User: The target is a bacterial antitoxin Xre-like helix-turn-helix domain-containing protein: MTSQHVTEAEPTLNQLIQSIEDGLPISAFKKLQDSLDLPDKDLAKYVRIPKSTLALRKKRGKFSFEESERLLRLQRLFEKALDVFKSAELAKKWLKEDVRIRGYSAP

The starting antibody Fv is: VH: QVQLVQSGAEVKKPGSSVKVSCKASGYTFIYHELHWVRQAPGQGLEWMGWIAPYSGNTQYNEKFKGRVTITADKSTSTAYMELSSLRSEDTAVYYCARDKSGSLYWGQGTTVTVSS VL: DIQMTQSPSSLSASVGDRVTITCKASQNIDDYLAWYQQKPGKAPKSLISSASTLQSGVPSRFSGSGSGTDFTLTISSLQPEDFATYFCQQSLQLPLTFGQGTKVEIK

The predicted pose of the binder on its target:
Amino acid sequence: MTSQHVTEAEPTLNQLIQSIEDGLPISAFKKLQDSLDLPDKDLAKYVRIPKSTLALRKKRGKFSFEESERLLRLQRLFEKALDVFKSAELAKKWLKEDVRIRGYSAP
Amino acid sequence: QVQLVQSGAEVKKPGSSVKVSCKASGYTFIYHELHWVRQAPGQGLEWMGWIAPYSGNTQYNEKFKGRVTITADKSTSTAYMELSSLRSEDTAVYYCARDKSGSLYWGQGTTVTVSS
Amino acid sequence: DIQMTQSPSSLSASVGDRVTITCKASQNIDDYLAWYQQKPGKAPKSLISSASTLQSGVPSRFSGSGSGTDFTLTISSLQPEDFATYFCQQSLQLPLTFGQGTKVEIK
């Protein structure tokens, strides 16, 4: 007896790898920024993009491989939080609090 | 470019059902809860319920529990609200709205008229 | 449920006037309050979130203040395009609840 399989509309691992290799567009940063309700400085700091580099990326339209990988890692972390909390607002709150602790060393 | 585009106006008879669609674009659909709110002519805004599209979890206003069903299709980024056992008091504009940090960002509205 | 009461229900004012609309919550909602503008035949438009945060594209003549139970929307210099109905909404708990609206008329 074969089990029925429900196909979910999510990118494959190969599609994710290709997105990183091609360089994510600035619109990916903006979409995640909009969803998480973060200012430029906070999202850029978490994904370790200097202010001057972000300005250049806004002009050039694409991120480097390493920047893209870090941006996708944050996105995947948020999606894991969505699974845990079953609430987008709780997941966003948790992510912002956890990211602040991990992303900020002592001044 | 964030948009919520709703289905067209409906005229319904009492006792029937209506299903309104809400197509989302310009944001990541599963990253936001989506609400349904209605407004009767000349009246205020009334929350009907919400859905978390990533899980399918819903919560409804007790006033409508048993008559309202909210669903979402992640593959088409579309939410649906079905209201059954329609009465003349259900004549209203029905809005879907994206939740962004407790503020709502609204679709254009769908007028549902219930008359015999 | 949290009841939201606006005052006044309607007001008339001249272009250039300072307009103040109040919203009272039946219990403490901290700063979980949003303000919307609605023109006839149109969907509500978000003006202010978190009691005082001005939304993108909203003119600076709009401001929000308050916390706890008492909140105020202020239009510092009323313009002809500002006559509309204004709603407050609490976002602390479900069901979401709205004030009954304040209709602002010119003259």

How does it sit?

Reply: All structures and binding outcomes here are computed predictions, not measurements. Numbering is sequential along each chain; antibody residues are marked HC (heavy) or LC (light), and unmarked ones are the target's.

In CDR-H1, HC Y31 lies against a helical patch including F78 and L82, HC H32 reaches S35 and K92, and HC E33 meets S87 and A88. In CDR-H2, HC Y54 touches L82. In CDR-H3, HC R98 forms a salt bridge with D34, and HC K100 with D34 and D37.

User: The first round is HC D99->M, at an aspartate close to the like-charged E89. Does it give better predicted affinity than the start?

Reply: Yes, better predicted affinity, making this the working design. Methionine packs against E89, HC E33 gains contacts with S87 and E89, and HC W50 meets S87. Replacing repulsion with packing probably helps.

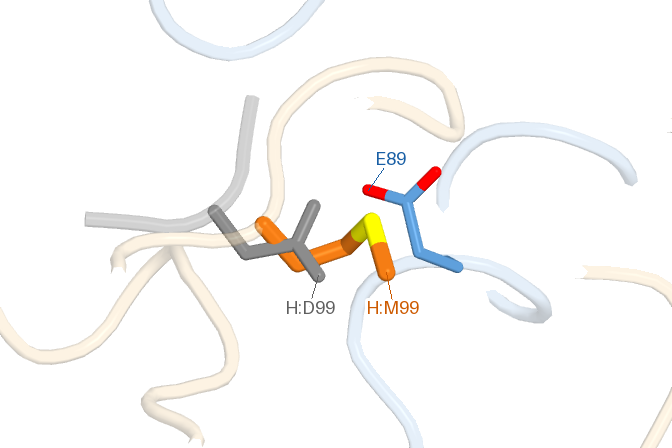
HC D99->M beside E89, with the old side chain gray, the new one orange and target residues blue. Dashes in these pictures mark polar contacts in a single prediction; the description keeps to bonds found in a majority of the models.

User: HC Y31 packs against S35, F78, E79 and L82, hydrogen-bonds to Q75 and E79, and bonds to K92 through its backbone. Would HC Y31->L be predicted to bind better or worse than the working design?

Reply: Far worse, with no reliable placement on the target, so tyrosine stays. Leucine probably cannot replace the broad ring and its hydroxyl.

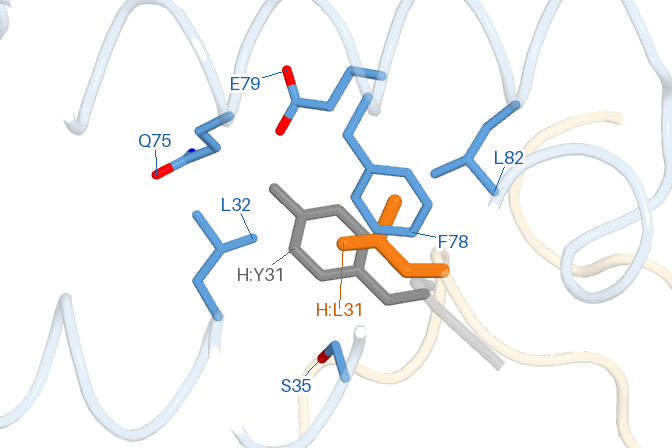
HC Y31->L overlaid on the earlier pose, near S35, Q75, F78, E79 and L82.

User: HC E33 hydrogen-bonds to S87 and the backbone of A88 and E89. Is modelled binding worse or better with HC E33->Q?

Reply: Much worse, and the pose is uncertain, so it is dropped. A88 and E89 begin a helix, where exposed backbone NH groups plausibly prefer a carboxylate to a neutral amide.

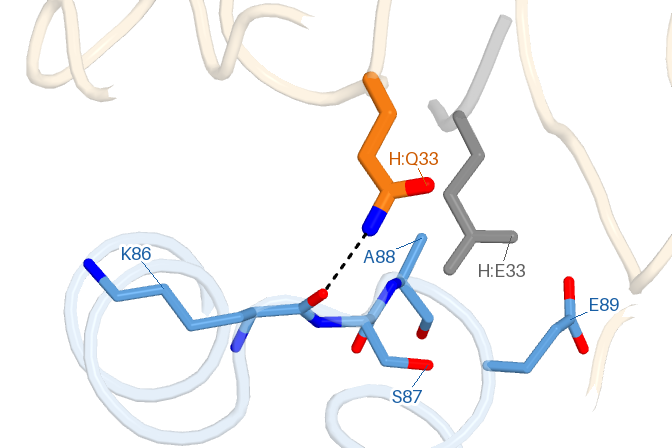
HC E33->Q near S87, A88 and E89.

User: HC S101 hydrogen-bonds to D37, and both it and HC G102 bond to E89 through their backbones. What's the verdict on HC S101->R/G102->Y?

Reply: Unfavourable, with weaker predicted binding, so neither is kept. Arginine forms a salt bridge with D37 and tyrosine packs against E89, but both backbone bonds disappear, and HC N57 loses K86. The bulk may displace the loop, though neither substitution can be blamed alone.

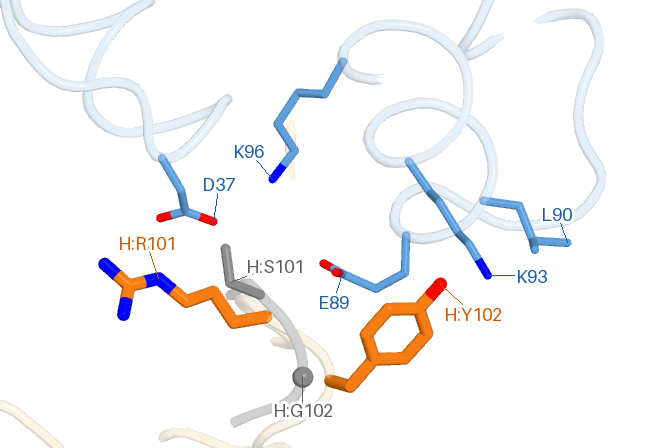
HC S101->R/G102->Y near D37, E89 and K93.

User: HC I30 grazes L82, while HC K100 now touches D34 and D37 but forms a salt bridge only with D34. Does HC I30->T/K100->R improve predicted affinity?

Reply: Yes, and both enter the working design. Threonine still only grazes L82. Arginine keeps a hydrogen bond to the D34 backbone and bridges both aspartates. Its broad guanidinium group is a plausible cause, but the pair leaves credit unassigned.

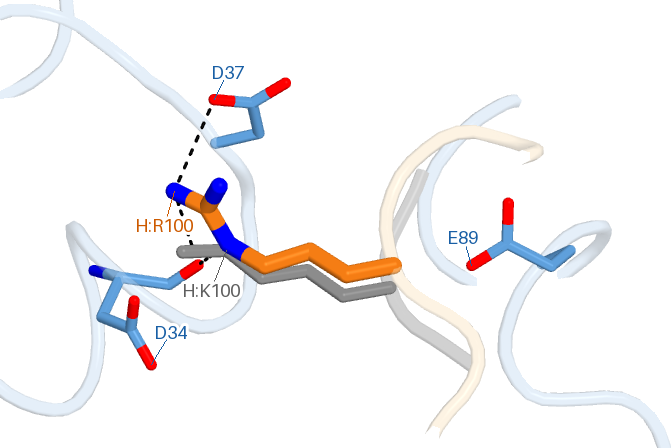
HC K100->R near D34, D37 and E89.

User: HC Y54 rests against E79, L82 and D83, and HC S101 bonds to D37 and E89. Would HC Y54->R/S101->N be expected to bind better or worse?

Reply: Worse, so the working design stands. Asparagine preserves serine's contacts. Arginine gains a salt bridge with D83 and a bond to the E79 backbone, but HC S55 and HC N57 stop packing against K86. Losing the ring may unsettle CDR-H2, though its effect is not isolated.

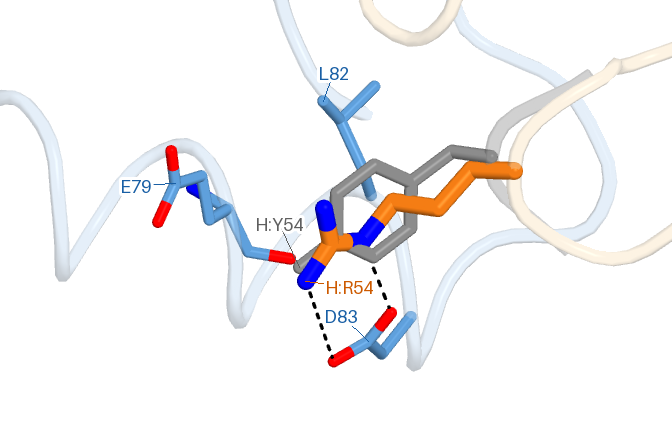
HC Y54->R near E79, L82 and D83.

User: HC A52 only brushes K86. Is predicted binding worse or better with HC A52->Y?

Reply: Far worse, without a dependable pose, so alanine remains. There may be no room for a ring here.

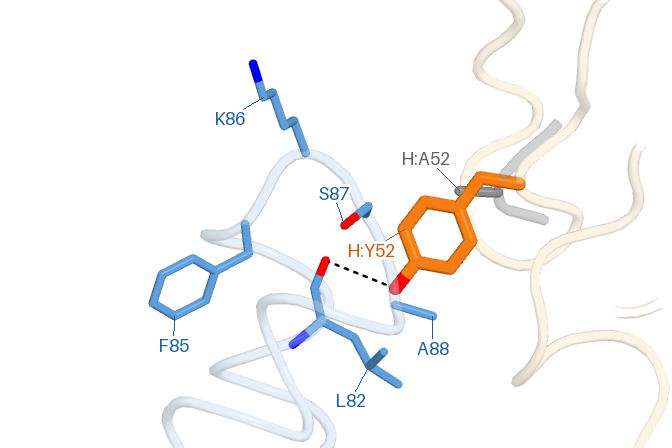
HC A52->Y near L82, K86 and S87.

User: HC Y31 still holds its helical patch. What's the verdict on HC Y31->L in the updated working design?

Reply: Unfavourable again: predicted binding is much weaker, no clear pose emerges, and it is discarded. The intervening substitutions apparently cannot compensate for losing tyrosine.

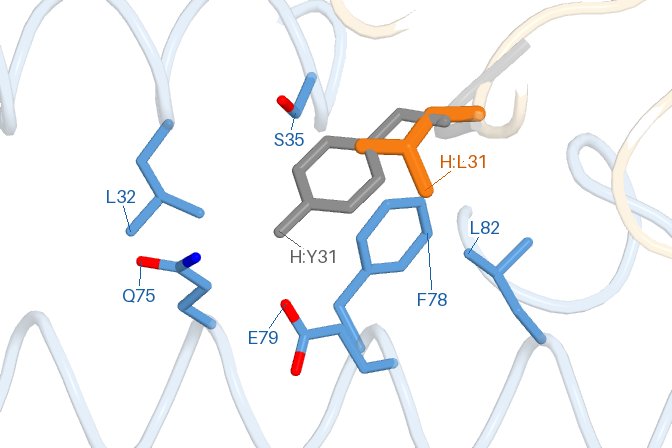
HC Y31->L near S35, Q75, F78, E79 and L82.

User: HC M99 packs against E89. Does HC M99->S give better predicted affinity?

Reply: No, far poorer, and the placement is unreliable, so methionine stays. Serine is also uncharged, which suggests that methionine's length and nonpolar surface matter beyond relieving repulsion.

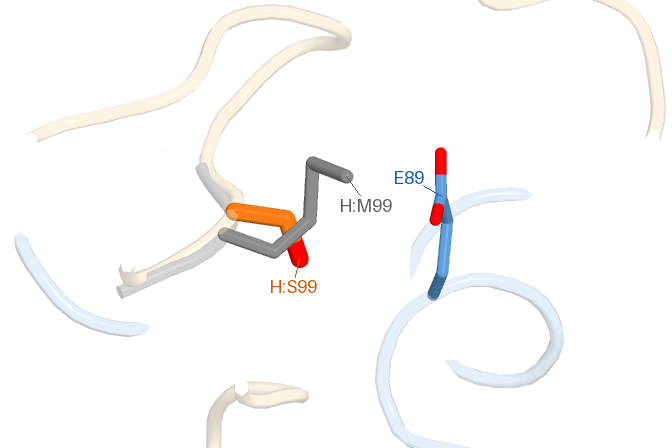
HC M99->S beside E89.

User: Besides packing, HC Y31 hydrogen-bonds to Q75 and E79. Would HC Y31->F be predicted to bind better or worse?

Reply: Worse, though less drastically than leucine, and it is not kept. The ring packing and backbone bond to K92 survive, but the bonds to Q75 and E79 go, as does packing against K86 by HC S55 and HC N57. Ring and hydroxyl both seem to contribute.

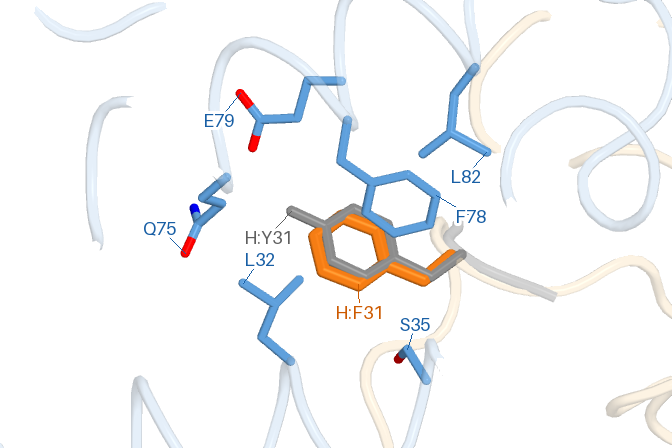
HC Y31->F near S35, Q75, F78, E79 and L82.

User: HC H32 packs against S35 and hydrogen-bonds to it and K92. Is modelled binding worse or better with HC H32->N?

Reply: Neither; it is about the same, and histidine stays. Asparagine keeps both hydrogen bonds, which may explain why losing the S35 packing, and the contact of HC S55 with K86, costs little.

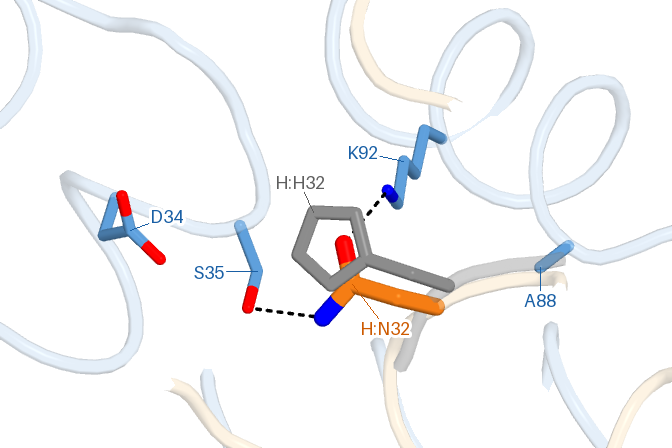
HC H32->N near S35 and K92.

User: HC E33 still bonds to S87 and the backbone of A88 and E89. What's the verdict on HC E33->D?

Reply: Favourable: predicted binding improves, and this becomes the working design. Aspartate keeps both backbone bonds and packs against S87 and A88, without the S87 hydrogen bond. HC T28 now touches K31, while HC H32 loses its bond to S35. The shorter carboxylate may fit the helix end more snugly.

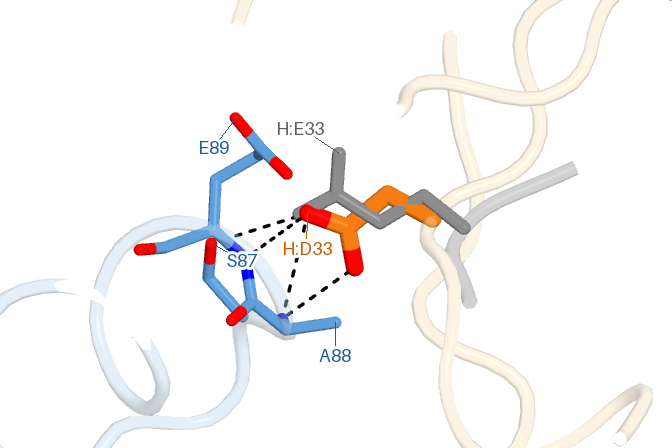
HC E33->D near S87, A88 and E89.

User: With HC D33 bonded to that helix end, does HC D33->Y give better predicted affinity?

Reply: No, much poorer, with no trustworthy pose, so aspartate stays. Tyrosine lacks the charge, as glutamine does, and probably crowds the site too.

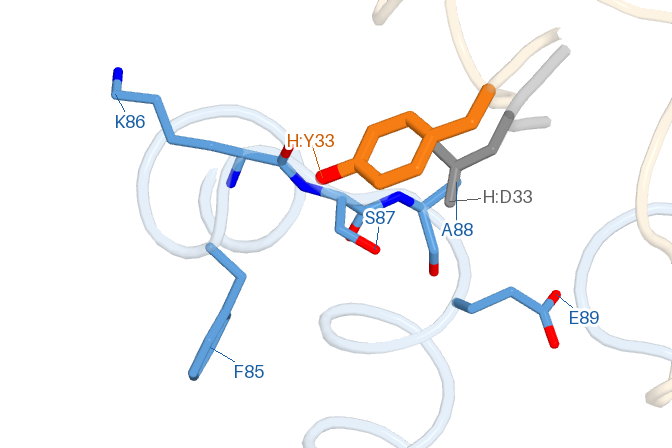
HC D33->Y overlaid on the earlier pose, near S87, A88 and E89.

User: In CDR-L1, LC D30 has no stable target contact and LC Y32 hydrogen-bonds to K93. Would LC D30->N/Y32->D be expected to bind better or worse?

Reply: About the same, and the pair is not adopted. Neither new residue holds a lasting contact, suggesting that the K93 bond contributes little.

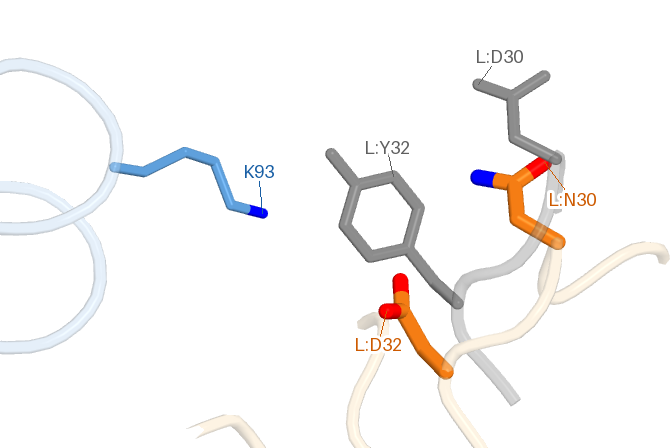
LC D30->N/Y32->D near K93.

User: Is predicted binding worse or better with LC Y32->D alone, replacing that partner of K93?

Reply: Neither; it is essentially unchanged, so tyrosine remains. Aspartate forms no persistent salt bridge with K93, perhaps because it is too short.

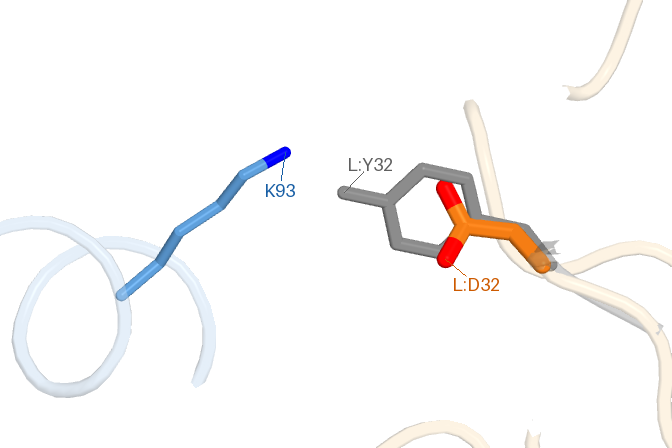
LC Y32->D near K93.

User: Which design is best overall?

Reply: The one carrying HC I30->T/E33->D/D99->M/K100->R: VH: QVQLVQSGAEVKKPGSSVKVSCKASGYTFTYHDLHWVRQAPGQGLEWMGWIAPYSGNTQYNEKFKGRVTITADKSTSTAYMELSSLRSEDTAVYYCARMRSGSLYWGQGTTVTVSS VL: DIQMTQSPSSLSASVGDRVTITCKASQNIDDYLAWYQQKPGKAPKSLISSASTLQSGVPSRFSGSGSGTDFTLTISSLQPEDFATYFCQQSLQLPLTFGQGTKVEIK

It is predicted to bind far better than the start, with moderate confidence in its interface.

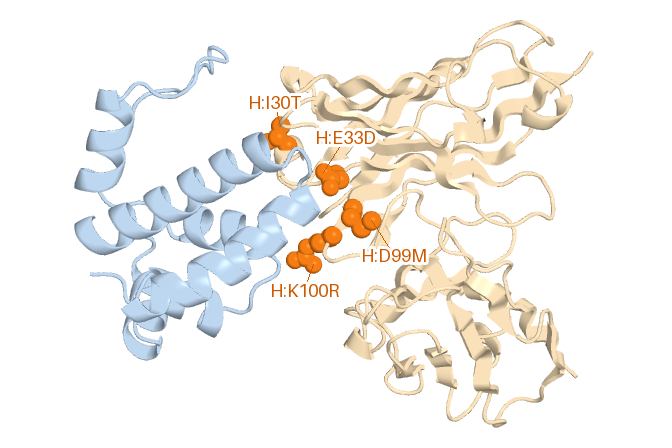
The final complex, with the target pale blue, the binder pale orange and side chains differing from the start as orange spheres.

User: What does this target want from a binder?

Reply: The predictions favour an interface carried by the heavy chain. They prefer tyrosine at HC 31, its ring against F78 and L82 and its hydroxyl reaching Q75 and E79; a short carboxylate at HC 33 for the backbone of A88 and E89; and a long nonpolar side chain at HC 99 against E89. On evidence from paired substitutions, they also favour arginine at HC 100 for D34 and D37, and retaining HC Y54, HC S101 and HC G102.

HC 32 accepts histidine or asparagine, and the light-chain positions tried matter little. The predictions argue against leucine or phenylalanine at HC 31, losing the charge at HC 33, aspartate or serine at HC 99, and bulk at HC 52. They also caution against trading existing contacts for a new salt bridge.